# Reading an antibody interface on a DUF507 protein

The binder covers a mostly helical surface of a DUF507 family protein from Chloroflexota. An N-terminal stretch mixes nonpolar and acidic side chains, a loop leads into a basic patch, and a later helix presents tryptophan and histidine rings.

Target sequence: MPFYTVNLDPILEELDIPMIKSARIEVDRYIQEILGTIDADSETVWPLLHEKLQDPVWAEDFKKQLKAKWDARDWRKGLLS

Starting antibody Fv: VH: QVQLQESGPGLVAPSQSLSITCTVSGFSVALSVLNWVRQPPGKGLEWLGMIWAFGKTGYNSALKSRLSISKDNSKSQVFLKMNSLHTDDTARYYCARQGDFYADYWGQGTTVTVSS VL: DIVLTQSPASLSASVGETVTITCRASGNLDDNLAWYQQKQGKSPQLLVYYADDLEDGVPSRFSGSGSGTQYSLKINSLQPDDFGSYYCQHYRIGSVTFGGGTKLEIK

The two are predicted to dock like this:
């Protein structure tokens, strides 16, 4: 479980991403794609993300990337059905 | 090993302010979401508020005009302040670390009695 | 604001029995529902999260179920150590709500 994602709830609210179990799992996958980590646990992912989010320029780009990945998810799921 | 320990005044007079410190070890306050929860004698749990890693706070809407939560990352401490105490604020006060939406580690709590 | 109503408020049961405690919500929780156990004089301890995920180290005789507005905690083969109070809990951004609790007394 990507327990660290509760720390992002203000960002998830801003981006209109639901704060439910399935969305948190997908958000973690997208965060790891952005960070370049692979199947890492919360204790690896969160300190790295926390450090990068302290840079306002990186943080704004991060929000754009996360929202873009979230918005594309239903399209990709539809292709696989 | 994760530990949380609350330290408070014990006895406080009505209309005064309450200050409680949660001191933690085994994890980073800077990286964590911390909650304050209280329990009056013989009664249930009541959430008071939370502080996120970056310092944003949230409060129980019924109490928020009297509550302030802050932290000092370098001292590994989280602080609760409650103003304008009533006798019904008598309770055991807990700090707890939050996972997703649930608290996975709790302090043992500190009892605060509001009495003249 | 979401209101959580637990039932029963208290119950007594014998060792070896199966008991079920319920938590009803005033609105959909999307399975953001946890269960805590609090033994007399102790801090609460997490049992179940996301409605039915068991916390590590919790005996498998505890199980959570439910969805939407109706959730349950089931304790199979009740043990003397299960005595205490049980609370459900829901979270939405910046707000945590506890149920009123269920006191379990073992005969």
């Amino acid at each position: 479980m990507p327990f660290y994602t509760v720390n992002l709830d203000p960002i998830l609210e801003e981006l209109d991403i639901p704060m439910i179990k399935s969305a948190r799992i997908e958000v973690d996958r997208y965060i790891q794609e952005i960070l370049g980590t692979i199947d890492a646990d919360s204790e690896t992912v969160w300190p790295l993300l926390h450090e990068k989010l302290q840079d306002p320029v990186w943080a704004e780009d991060f929000k754009k990337q996360l929202k873009a990945k979230w918005d594309a998810r239903d399209w990709r799921k539809g292709l696989l059905s | 090993q994760v530990q949380l320990q609350e330290s408070g005044p014990g006895l406080v007079a009505p209309s005064q302010s309450l200050s409680i410190t949660c001191t933690v070890s085994g994890f980073s306050v800077a990286l964590s979401v911390l909650n304050w929860v209280r329990q009056p004698p013989g009664k249930g749990l009541e959430w008071l508020g939370m502080i996120w890693a970056f310092g944003k706070t949230g409060y129980n809407s019924a109490l928020k005009s009297r509550l302030s939560i802050s932290k000092d990352n370098s001292k590994s401490q989280v602080f609760l302040k409650m103003n304008s105490l009533h006798t019904d604020d008598t309770a055991r006060y807990y700090c707890a670390r939050q996972g997703d939406f649930y608290a996975d580690y709790w302090g043992q709590g500190t009892t605060v009695t509001v009495s003249s | 604001d979401i209101v959580l109503t637990q039932s029963p408020a208290s119950l007594s049961a014998s060792v070896g029995e199966t008991v079920t405690i319920t938590c009803r919500a005033s609105g959909n929780l999307d399975d953001n529902l946890a269960w805590y156990q609090q033994k007399q004089g102790k801090s609460p301890q997490l049992l179940v999260y996301y409605a039915d995920d068991l916390e590590d180290g919790v005996p498998s005789r505890f199980s959570g179920s439910g969805s939407g507005t109706q959730y349950s905690l089931k304790i199979n083969s009740l043990q003397p150590d299960d005595f205490g109070s049980y609370y459900c809990q829901h979270y939405r951004i910046g707000s945590v709500t506890f149920g009123g609790g269920t006191k379990l007394e073992i005969k």

None of these binders has been made or tested; their structures and binding effects are all predictions. Numbering runs sequentially along each chain, rather than by an antibody scheme. Binder residues are marked heavy or light, and all others belong to the target. Each design is built on and compared with the best so far, called the reference.

## 1. Heavy L31W, heavy D100H and light N32L

Together, heavy L31W, heavy D100H and light N32L are predicted to impair binding. Heavy W31 keeps the leucine's contacts, but heavy H100 leaves target R24 for M1 and P2 while staying on F3. Light L32 lacks the amide that hydrogen-bonds to the target M19 backbone. Lost polar pairing may contribute, though no single mutation can be blamed. The start remains the reference.

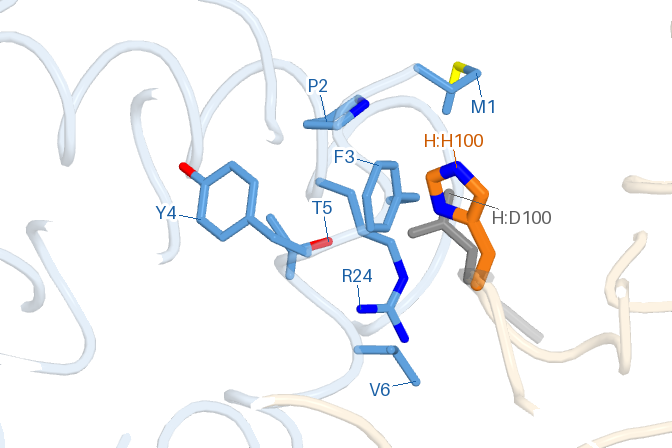
Heavy D100H near target M1, P2, F3 and R24, with the old side chain gray, the new one orange and target residues blue. Each close-up shows one of several predicted models, with close polar atoms joined by dashes; some don't hold up in repeat predictions, and the text doesn't count them.

## 2. Light Y91W

Predicted affinity with light Y91W is compromised. This CDR-L3 residue still contacts target V6 and hydrogen-bonds to D9, but no longer packs against D9. The larger indole may fit less snugly than the phenol, and tyrosine stays.

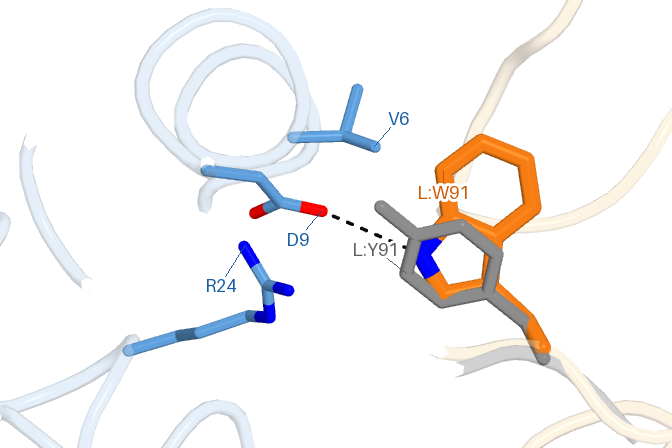
Light Y91W with target V6, D9 and R24.

## 3. Heavy W52Y

The sequence containing heavy W52Y is predicted to bind more tightly. The smaller CDR-H2 ring keeps target P10 but gives up N7 and a hydrogen bond to the V6 backbone. Elsewhere, heavy K56 gains a salt bridge to target E13, light Y49 meets F3, and light I93 meets P10. Less bulk may let both chains settle against the target. This becomes the reference.

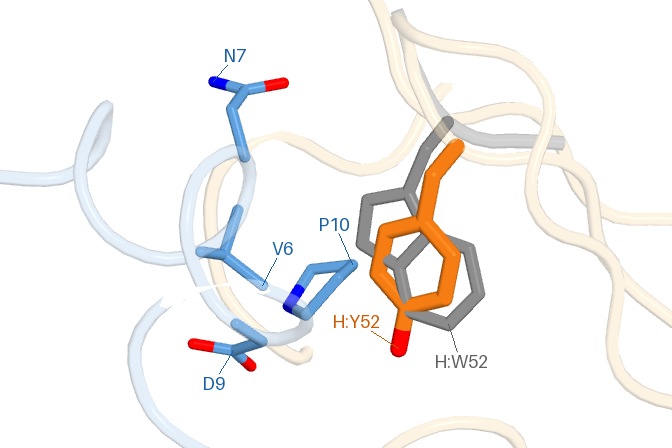
Heavy W52Y with target V6, N7, D9 and P10.

## 4. Light R92L

The computed effect of light R92L on binding is neutral. Neither side chain makes lasting contact with the target from this CDR-L3 position, which may explain the tolerance. Heavy D100 gains a salt bridge to target R24, while light Y49 loses F3. The mutation is not kept.

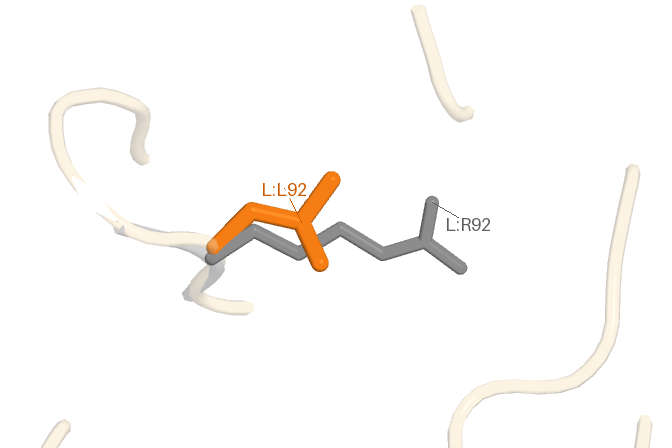
Light R92L, with no target residue near enough to draw.

## 5. Heavy F101P and heavy Y102S

Heavy F101P with heavy Y102S is predicted to improve binding. The old CDR-H3 rings only graze target V6 and F3, and their replacements make no persistent contact. Neighbouring heavy D100, however, gains a hydrogen bond to target T5 and packing against V6. Removing bulk and restricting the backbone with proline may position the loop better. Both mutations carry forward.

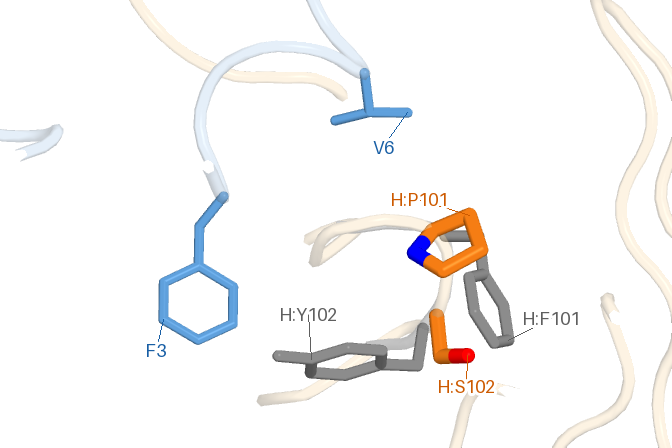
Heavy F101P and heavy Y102S with target F3 and V6.

## 6. Heavy V33T, heavy F54L and heavy G99R

With heavy V33T, heavy F54L and heavy G99R, expected affinity is improved. Threonine is about valine's size but carries a hydroxyl, and heavy T33 in CDR-H1 replaces packing against target N7 with side-chain and backbone hydrogen bonds. Heavy R99 reaches target F3, whereas heavy L54 only brushes W46, H50 and L53, where the phenylalanine rested.

Heavy Y52 also gains target D9, and heavy A53 gains N7. Better pairing around that amide plausibly helps, but the mutations' shares cannot be separated. All three enter the reference.

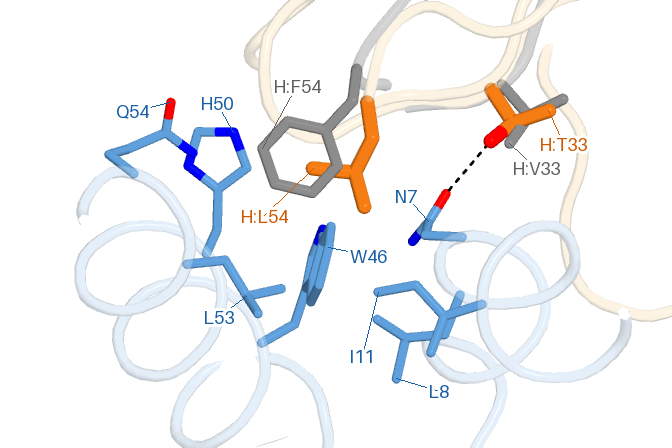
Heavy F54L and heavy V33T with target N7, W46, H50 and L53.

## 7. Heavy D100E

The sequence containing heavy D100E is predicted to bind about as tightly as the reference. The longer acid keeps target F3 and gains M1, but loses V6 and the reference's salt bridge to R24. A new backbone hydrogen bond between heavy L31 and target N7 may compensate. Aspartate stays.

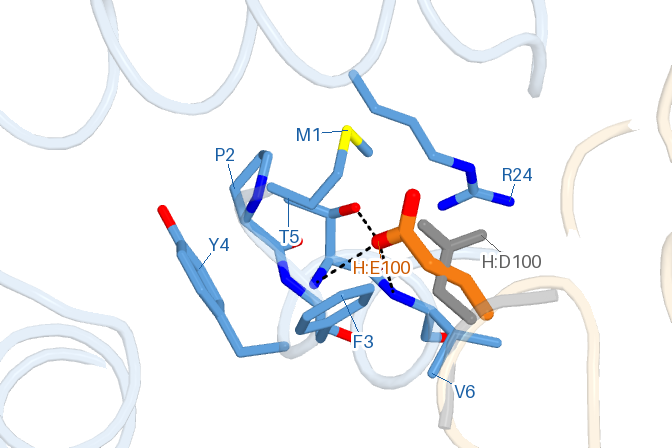
Heavy D100E with target M1, F3, V6 and R24.

## 8. Heavy A30H, heavy L31W and light I93H

The modelled effect of heavy A30H, heavy L31W and light I93H is a reduction in binding. Heavy H30 adds packing against target H50, heavy W31 trades W46 packing for a hydrogen bond to H50, and light H93 hydrogen-bonds to E13. However, heavy T33 loses its backbone bond with target N7, and heavy D100 loses V6. The bulkier rings may gain local contacts by unsettling others. None is kept.

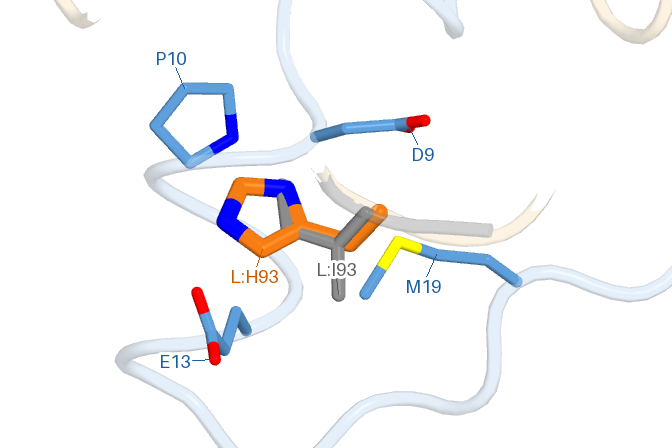
Light I93H with target D9, P10, E13 and M19.

## 9. Heavy G58A, heavy Q98A and heavy D100N

Heavy G58A, heavy Q98A and heavy D100N together are expected to make no difference to binding. Heavy position 58 remains off the interface, heavy A98 scarcely reaches target V6, and uncharged heavy N100 keeps only F3. Light Y49 and light Y91 also lose packing, perhaps offset by heavy P101 meeting target V6 and heavy L31 bonding to N7. The reference stands.

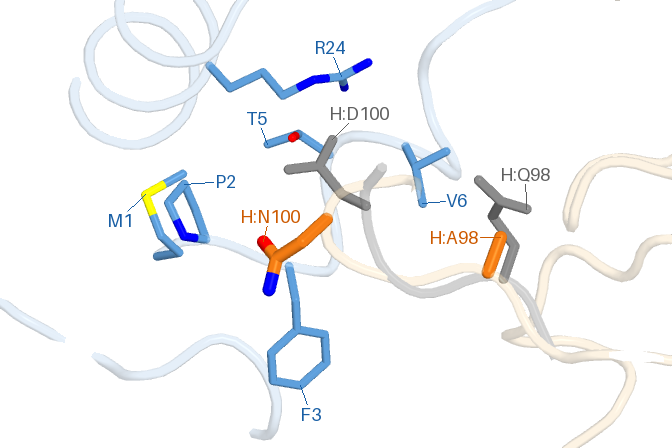
Heavy D100N and heavy Q98A with target F3, V6 and R24.

## 10. Heavy L31P, light Y50I and light I93K

Predicted affinity is compromised with heavy L31P, light Y50I and light I93K. In CDR-L2, light I50 loses the tyrosine's packing against target M1 and K21 and its hydrogen bond to R24. Heavy P31 loses target P47, and heavy T33 its backbone bond with N7. Light K93 forms a salt bridge to target E13 as heavy K56 loses its own, suggesting a mere change of partner. The design is set aside.

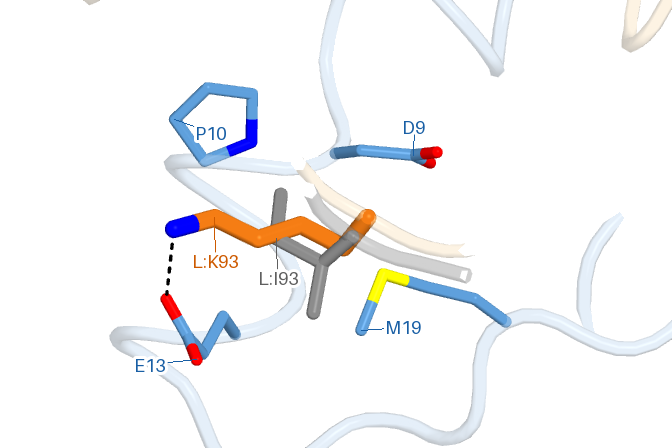
Light I93K with target D9, P10, E13 and M19.

## 11. Light Y49F

The sequence containing light Y49F is expected to bind with unchanged tightness. Either ring at this framework position rests against target F3, so the hydroxyl appears dispensable. The reference keeps tyrosine.

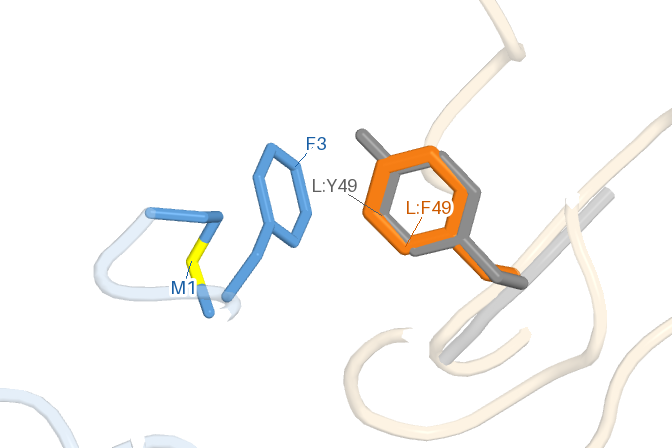
Light Y49F with target M1 and F3.

## 12. Heavy K56V and light D53E

The predicted effect of heavy K56V with light D53E on binding is neutral. Heavy V56 retains target P10 but cannot pair with E13, while light E53 preserves the salt bridge to K21. The E13 bridge may be worth little, as is common when water competes for charges. Neither mutation is kept.

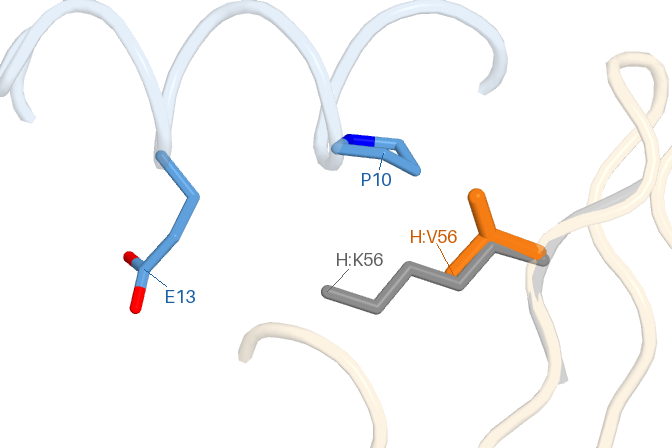
Heavy K56V with target P10 and E13.

## 13. Heavy Y52E, heavy R99E and light Y50L

Heavy Y52E, heavy R99E and light Y50L together are predicted to impair binding severely. The glutamates lose firm contact with target D9, P10 and F3. Light L50 touches target M1 and F3 but abandons K21 and R24. Heavy K56 loses its contacts, and heavy T33 its backbone bond. Besides the missing rings, an acid at heavy position 52 may be repelled by target D9. The reference stands.

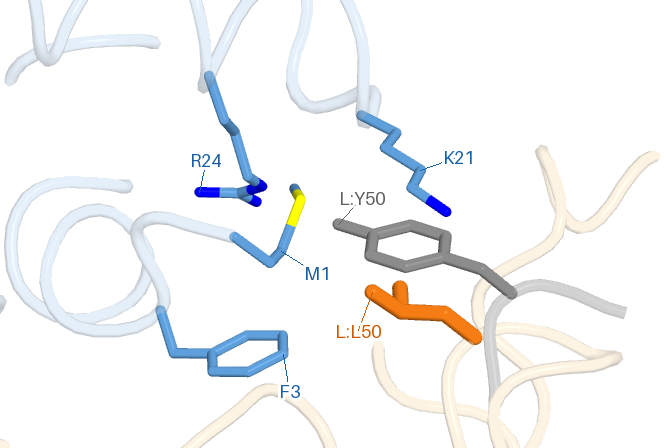
Light Y50L with target M1, F3, K21 and R24.

## 14. Heavy Y52D and light Y50T

With heavy Y52D and light Y50T, computed affinity is greatly compromised. The short replacements merely skim target P10 and M1, respectively. Heavy A53 shifts from target N7 to W46 and H50, and the heavy T33 backbone bond and heavy K56 salt bridge disappear. Heavy R99 is unchanged here, so replacing these two tyrosines suffices for a large predicted loss. Both tyrosines stay.

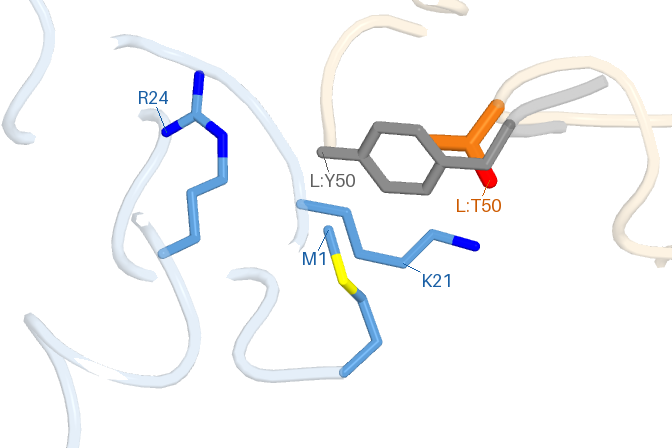
Light Y50T with target M1, K21 and R24.

## 15. Light N32G

The sequence containing light N32G is modelled to bind about as tightly as the reference. Glycine removes the CDR-L1 hydrogen bond to the target M19 backbone, but a new bond between the backbones of heavy D100 and target F3 may offset that. Asparagine stays.

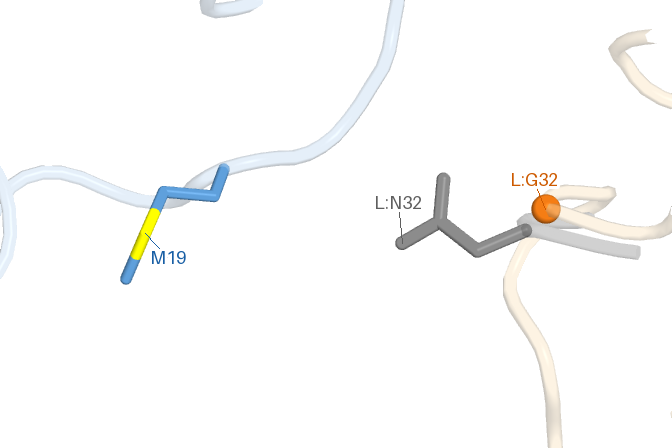
Light N32G with target M19.

## 16. Light I93N

Against the reference, the expected effect of light I93N on binding is neutral. Asparagine gives up target D9 and P10, keeps E13 and M19, and adds a hydrogen bond to E13. Polar contact seems to balance lost packing, and the reference is unchanged.

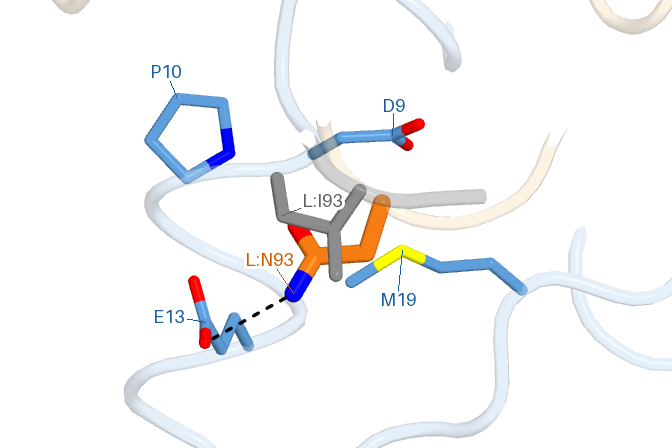
Light I93N with target D9, P10, E13 and M19.

## What this target wants

The best overall is design 6, predicted to bind far better than the start, with a confidently modelled interface. It carries V33T, W52Y, F54L, G99R, F101P and Y102S, all in the heavy chain.

Final sequence: VH: QVQLQESGPGLVAPSQSLSITCTVSGFSVALSTLNWVRQPPGKGLEWLGMIYALGKTGYNSALKSRLSISKDNSKSQVFLKMNSLHTDDTARYYCARQRDPSADYWGQGTTVTVSS VL: DIVLTQSPASLSASVGETVTITCRASGNLDDNLAWYQQKQGKSPQLLVYYADDLEDGVPSRFSGSGSGTQYSLKINSLQPDDFGSYYCQHYRIGSVTFGGGTKLEIK

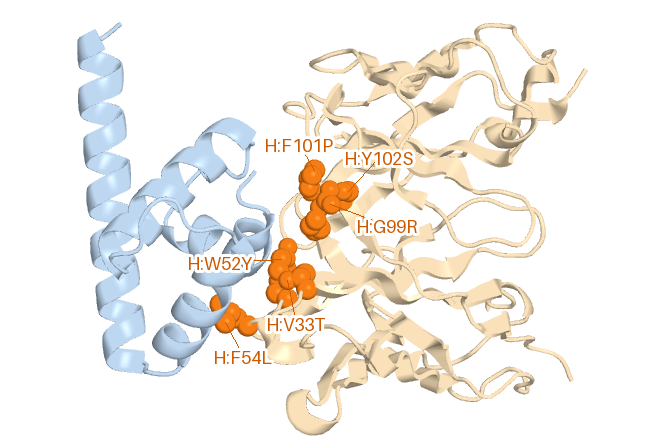
The whole final complex, target pale blue and binder pale orange, with side chains that differ from the start as orange spheres.

The predictions favor tyrosines at heavy 52 against target D9 and P10, at light 91 against V6 and D9, and at light 50 across M1, K21 and R24. Single mutations favor tyrosine over tryptophan at the first two, while the case for light Y50 rests on combined mutations. Also favored, as groups, are heavy T33 hydrogen-bonding to target N7 alongside heavy L54 and heavy R99, and small residues at heavy 101 and 102.

There is more freedom at light 32, 49, 92 and 93, and the salt bridges from heavy 56 and 100 appear replaceable. The predictions discourage exchanging the tyrosines at heavy 52 and light 50 for smaller side chains, especially with an acid near target D9. They also suggest keeping heavy L31 against target W46, P47 and H50, since every design that replaces it fares worse, although always with other mutations present.